Designing a minibinder against a Bradyrhizobium heme oxygenase

The target was a heme oxygenase from Bradyrhizobium: MSAFDLTLSSGYRRFLQASAGALLPLEAALVDAGVAKMFSDWPERTRSAAIAADLDQLGGTAHATVSVRPLTASGIIGTMYVLEGSRLGAKFLLKAVAAAADPRIREATAYLSHGNGKRLWQSFLSKLACEESCDEGEAIEAARSAFAAFERAVDRS

The starting binder had 91 residues: MEEEEEEEEAEDFFEFWILFIDSFYPLLRLFRLMKRGGPNNKDSRKKLREIIREHFQKWREEVKGNPSLLELLDEIEEEYEELFEELEEKN

Co-folded model of the target and the binder:
């Protein structure tokens, strides 16, 4: 799937570049679909600015590399599941990145450390459990499409 | 060998993420069944919780050489179990 050496600034930059390639258009699609009306704490969850700041520090530029389809309300749920779930893996990667010998890597962690201490995954899961209406098929397809966008962004990197 | 170890962390992340996404459908169905309540859903809720637990078992096997990720999985599973217990008590 991926060949990113996160101990090297070039490998870490490539990882962030690929991730931003999907994250930016996915978050734009969430905003266009009205995610802020569904999740009032959306401004605390969006990570496009954080990953752009990290890339700027590493000499890169965040930009979309894939296109995503407009989302339905149930599509917001599926897309958010994928994005919020990635926070769990980000904690894992952050331990490795924060221990990197190269200070450029250690200092570019706004994306991976985003939301630390705010329990954003836990509150999302609680909101998901309380969601009263959702087309499960649409949510599942949106989740698969969101992850496929990351796969395409990795392939184009 | 050092190159393979260093690249494994990103690979572990994407493997974790895929397995995490695989649990989404049974999780949605479990939440829906818990909201409906009623004894006729008990066997289905048990089966769906077992499927989610099986995803955690697969995650642990995928990353069993990585103590940090194993610790993370323990934390996440405990959070899931606490949420499931809370939802079951409301029904």
């Amino acid at each position: 799937m991926s060949a990113f050496d996160l101990t090297l600034s070039s490998g870490y930059r490539r990882f962030l570049q690929a991730s931003a390639g999907a994250l930016l258009p996915l978050e734009a699609a969430l905003v266009d679909a009205g995610v802020a009306k569904m999740f009032s704490d959306w401004p605390e969850r969006t990570r496009s600015a954080a990953i752009a700041a990290d890339l700027d520090q590493l000499g890169g530029t965040a930009h979309a590399t894939v296109s995503v389809r407009p989302l339905t309300a149930s599509g917001i749920i599926g897309t958010m599941y994928v994005l919020e779930g990635s926070r769990l893996g980000a904690k894992f990667l952050l331990k490795a990145v924060a221990a990197a010998a190269d200070p450029r890597i250690r200092e570019a962690t706004a994306y991976l450390s985003h939301g630390n201490g705010k329990r954003l995954w836990q509150s999302f899961l609680s909101k998901l459990a309380c969601e009263e209406s959702c087309d499960e098929g649409e949510a599942i397809e949106a989740a698969r499409s969101a992850f496929a966008a990351f796969e395409r962004a990795v392939d184009r990197s | 060998m050092e190159e393979e170890e260093e690249e494994e962390e990103a690979e572990d992340f994407f493997e974790f993420w895929i397995l995490f996404i695989d649990s989404f459908y049974p999780l949605l169905r479990l939440f829906r069944l818990m909201k409906r309540g009623g004894p006729n859903n008990k066997d289905s809720r048990k089966k769906l919780r077992e499927i989610i637990r099986e995803h955690f078992q697969k995650w642990r096997e995928e990353v069993k050489g990585n103590p940090s990720l194993l610790e993370l999985l323990d934390e996440i599973e405990e959070e899931y179990e606490e949420l499931f217990e809370e939802l079951e008590e409301k029904n």

All structures and binding changes described here were predicted by computation, and none was measured.

The first candidate carried F24->Y, and the predicted change in binding was a large decrease. On the binder's first helix, F24 had nestled among the target's G78, Y81, A139, I140 and A143. Tyrosine kept only Y81 and I140. It differs by just a hydroxyl, which suggests that this snug, largely nonpolar pocket had little room for a polar group.

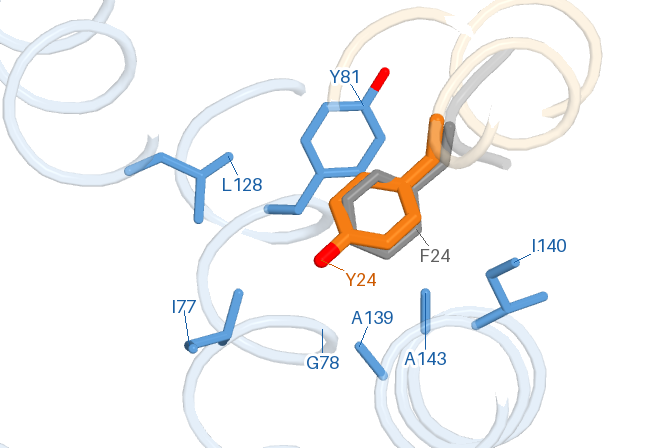
F24->Y near the target's G78, Y81, A139, I140 and A143, with the old side chain in gray, the new one in orange and target residues in blue. In every panel, a dashed line is a polar contact in that particular model; some don't hold up in repeat predictions, and the text doesn't count them.

Following E9->W, near the start of the same helix, the binder was expected to hold on far less tightly than its parent, the best design so far. Tryptophan kept the glutamate's contact with the target's F92 and also reached A96. Elsewhere, though, binder F14 lost target F4, and binder F31 lost target L125. These shifts did not clearly explain so large a drop.

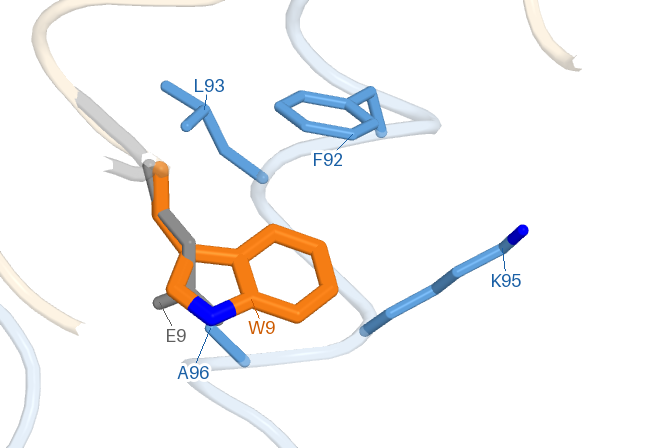
E9->W beside the target's F92, L93, K95 and A96.

With F20->H, the modelled interaction was strongly disfavoured. Midway along the first helix, F20 had rested against the target's Y81, G85, L88 and W121. Histidine kept the backbone hydrogen bond to Y81 and added another to that residue, but lost G85. The extra bond apparently could not make up for a smaller, more polar ring.

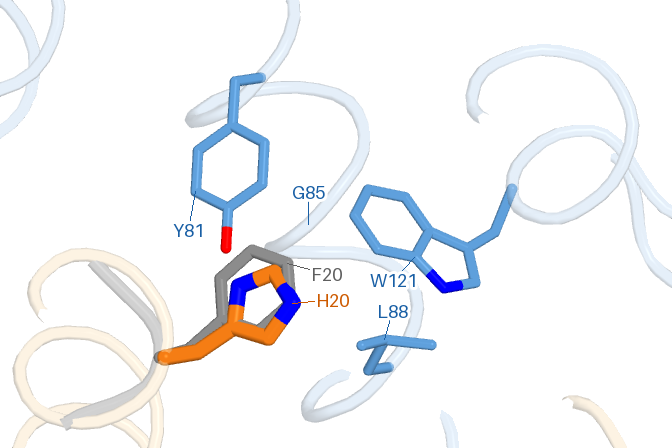
F20->H among the target's Y81, G85, L88 and W121.

What N66->M did to predicted binding was reduce it sharply. The asparagine, in the loop before the binder's third helix, had touched the target's F92, whereas methionine found no stable contact. Asparagine often helps set the geometry where a helix begins, so the mutation may also have unsettled the binder's own shape.

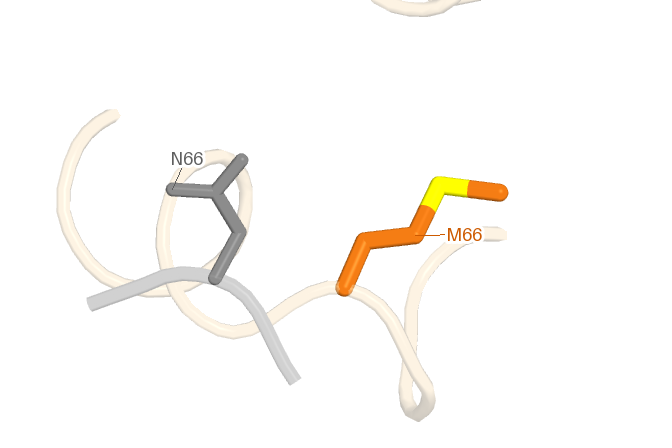
N66->M with the old binder overlaid on the new pose and no target residue near enough to draw.

K35->F came out as probably much looser than the parent. The lysine, late in the first helix, had formed a hydrogen bond to the backbone of the target's E131, something a phenylalanine side chain cannot do. The mutant could not be placed reliably on the target, so losing that bond remained only a possible explanation.

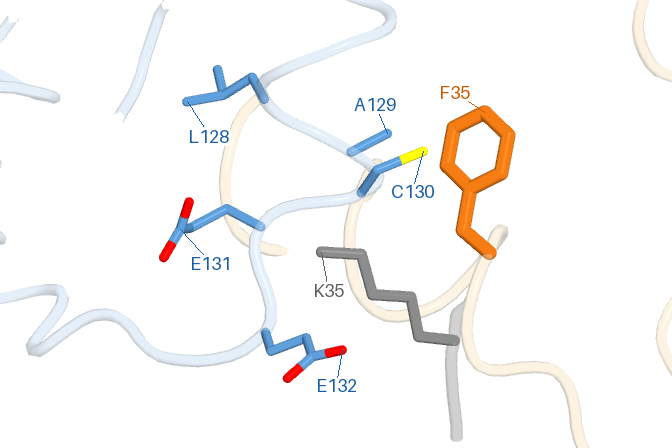
K35->F with the target's residues L128 through E132.

Introducing Y80->E into the third helix greatly decreased the computed affinity. Tyrosine had lain against the target's W121 and L125, and glutamate exchanged that packing for a hydrogen bond to W121. A charged group was probably a poor substitute for a ring covering this hydrophobic patch.

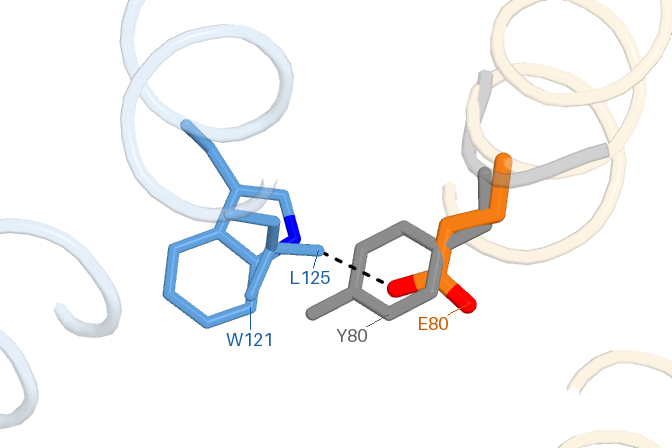
Y80->E near the target's W121 and L125, with the old binder overlaid on the new pose.

For E75->M, also in the third helix, the predicted effect was a steep fall in binding. Glutamate had formed a salt bridge with the target's K91. Methionine still touched the lysine but could not pair with its charge, and the binder's D12 and N66 both lost target F92. The lost charge pairing plausibly accounted for part of the cost.

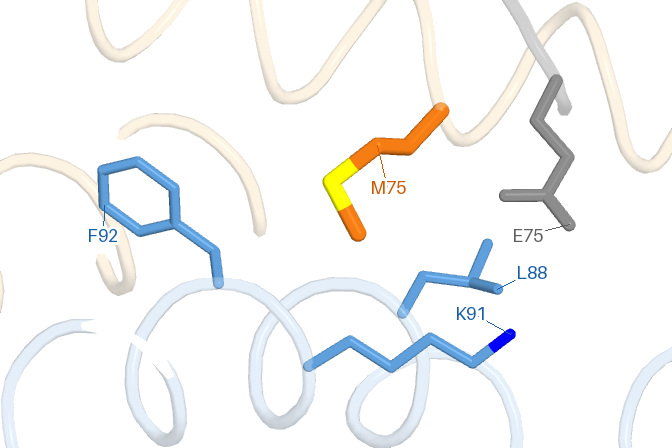
E75->M beside the target's L88, K91 and F92.

After F14->K, the binder was expected to bind less tightly. This first-helix phenylalanine had sat in a hydrophobic cluster made of the target's M1, F4, F15 and V154. Lysine left it for a salt bridge with target E151, and the binder's nearby E6, A10 and D12 lost contacts too. The new ion pair seemed to be worth less than the packing it replaced.

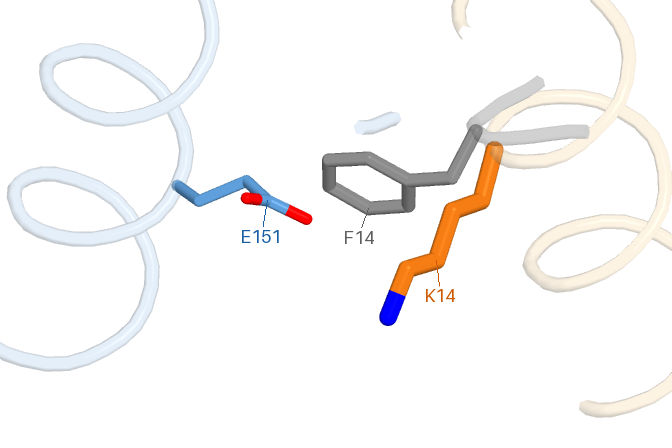
F14->K and the target's E151, with the old binder overlaid on the new pose.

With W17->M, the modelled interaction was favoured, and this candidate became the parent. The tryptophan, in the first helix, had touched the target's V82, S86, F147 and F150 and hydrogen-bonded to the backbone of V82. Methionine gave up that bond and F150 but gained G85, while binder F14 traded target F4 for F147. A slimmer, flexible side chain may have fitted more comfortably against the target's helix.

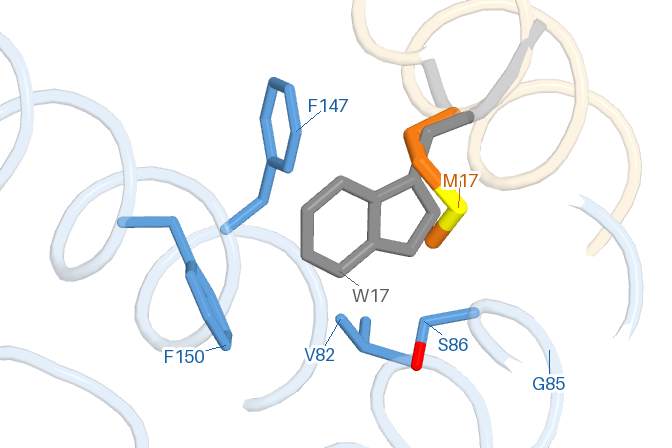
W17->M among the target's V82, G85, S86, F147 and F150.

What L83->F did, relative to this new parent, was reduce predicted binding. From the third helix, phenylalanine kept the leucine's contact with the target's L125 and added S126. Among other shifts, binder L28 lost target L128, and binder L69 lost target F92. The bulkier ring may have gained locally at the expense of the wider fit.

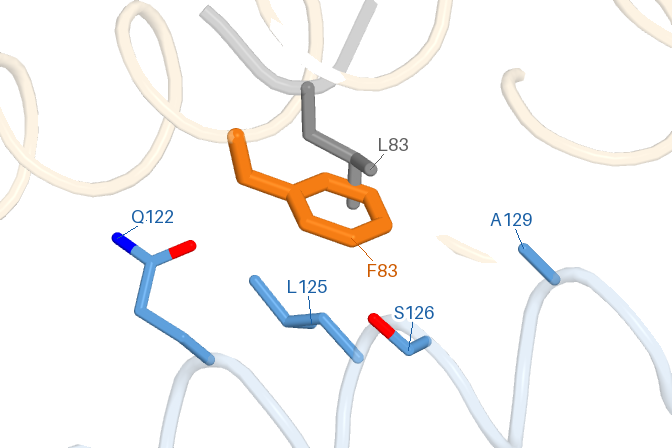
L83->F near the target's Q122, L125, S126 and A129.

F31->Y registered as probably far looser than the parent. In the first helix, F31 had leaned on the target's L125, L128 and A129. Tyrosine lost L125 and reached toward a target loop, touching E131 and C134 and hydrogen-bonding to the backbone of E131, E132 and S133. Binder L28 also lost target L128. Satisfying the hydroxyl may have drawn the ring out of a better hydrophobic seat.

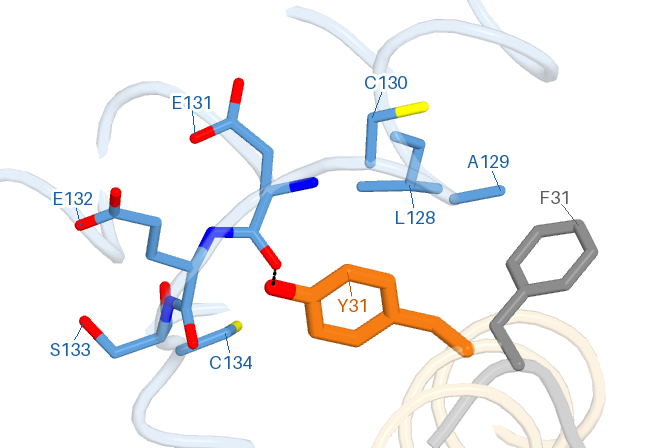
F31->Y alongside the target's residues L128 through C134.

Introducing S68->Y near the start of the third helix decreased the computed affinity. In the parent, serine already touched the target's F92. Tyrosine kept that contact and extended to K95, while the binder's distant E7 lost target A3. The contacts offered no clear reason for the decline.

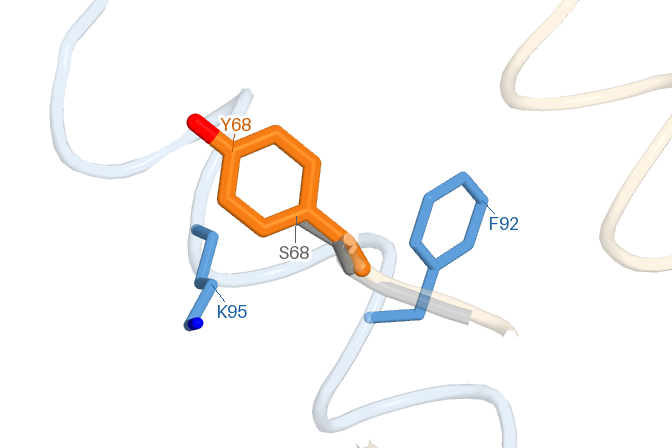
S68->Y beside the target's F92 and K95.

For S23->W, the predicted change in binding was a large decrease. This small first-helix residue had hydrogen-bonded to the target's Y81, which tryptophan merely grazed. The large ring apparently found no pocket to fill, so a specific polar contact was given up for very little packing.

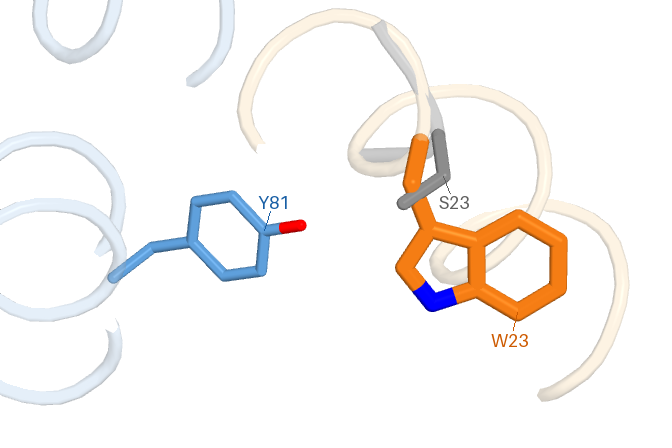
S23->W next to the target's Y81.

Following F14->L, the binder was expected to hold the target less tightly. In this parent, F14 touched the target's M1, F15, F147 and V154, while leucine reached only M1 and F147. Together with the earlier lysine, this suggested that the position needed the size and reach of the ring as well as a nonpolar side chain.

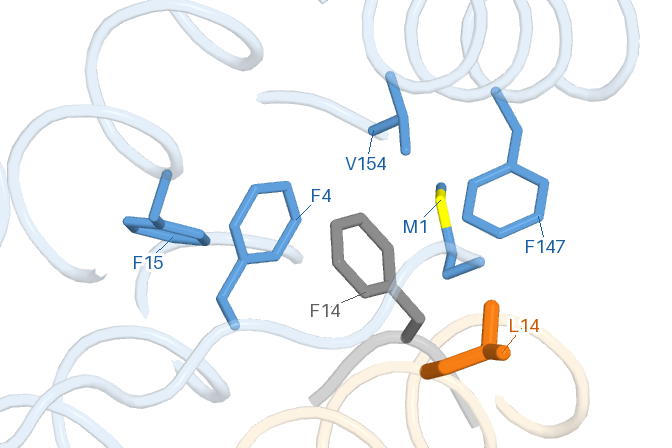
F14->L among the target's M1, F4, F15, F147 and V154.

With K35->R, the modelled interaction was favoured, and the mutation was carried forward alongside W17->M. In the parent, K35 had simply rested against the target's E132. Arginine lay along the target's A129 through E132 and hydrogen-bonded to the backbone of A129 and E131. Its broad guanidinium group can donate to neighbouring carbonyls at once, which could explain why it outdid lysine where phenylalanine, with no side-chain donor, had fared badly.

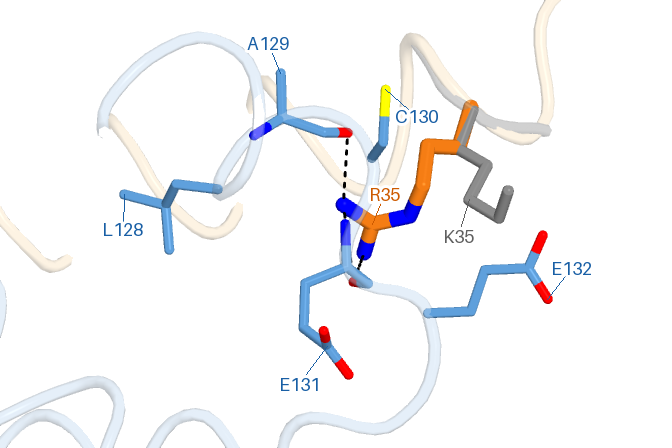
K35->R with the target's residues L128 through E132.

The best design overall combined W17->M and K35->R, and it was predicted to bind far better than the start, with a confidently modelled interface: MEEEEEEEEAEDFFEFMILFIDSFYPLLRLFRLMRRGGPNNKDSRKKLREIIREHFQKWREEVKGNPSLLELLDEIEEEYEELFEELEEKN

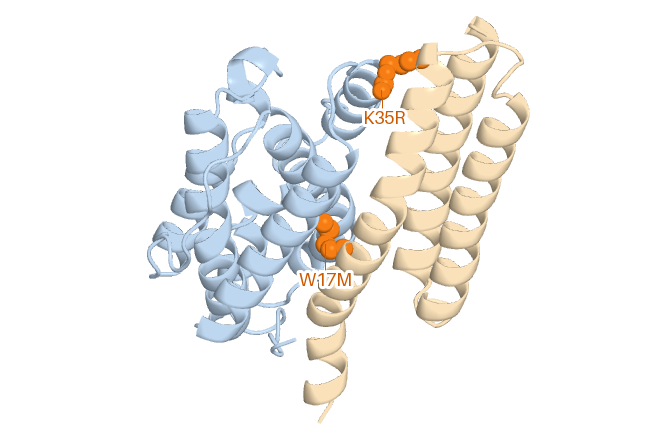
The final complex, with the target in pale blue, the binder in pale orange and the mutated side chains M17 and R35 as orange spheres.

For this target, the predictions favoured a long hydrophobic face on the binder's first helix. Phenylalanine beat every replacement tried at binder positions 14, 20, 24 and 31, with the untested F13, F16 and I21 packing alongside. Position 17 did better with flexible methionine than with tryptophan. On the third helix, the ring of Y80 covered the target's W121 and L125, and leucine suited position 83 better than a larger ring.

The favoured polar residues had particular partners: a small binder S23 near target Y81, an acidic binder E75 opposite target K91, and binder R35 donating hydrogen bonds to the target's backbone at A129 and E131. The predictions argued against adding hydroxyls or charges to the hydrophobic face, even when new hydrogen bonds or salt bridges formed, and against putting large hydrophobic or aromatic side chains at the binder's polar positions 9, 23, 35, 66, 68 and 75.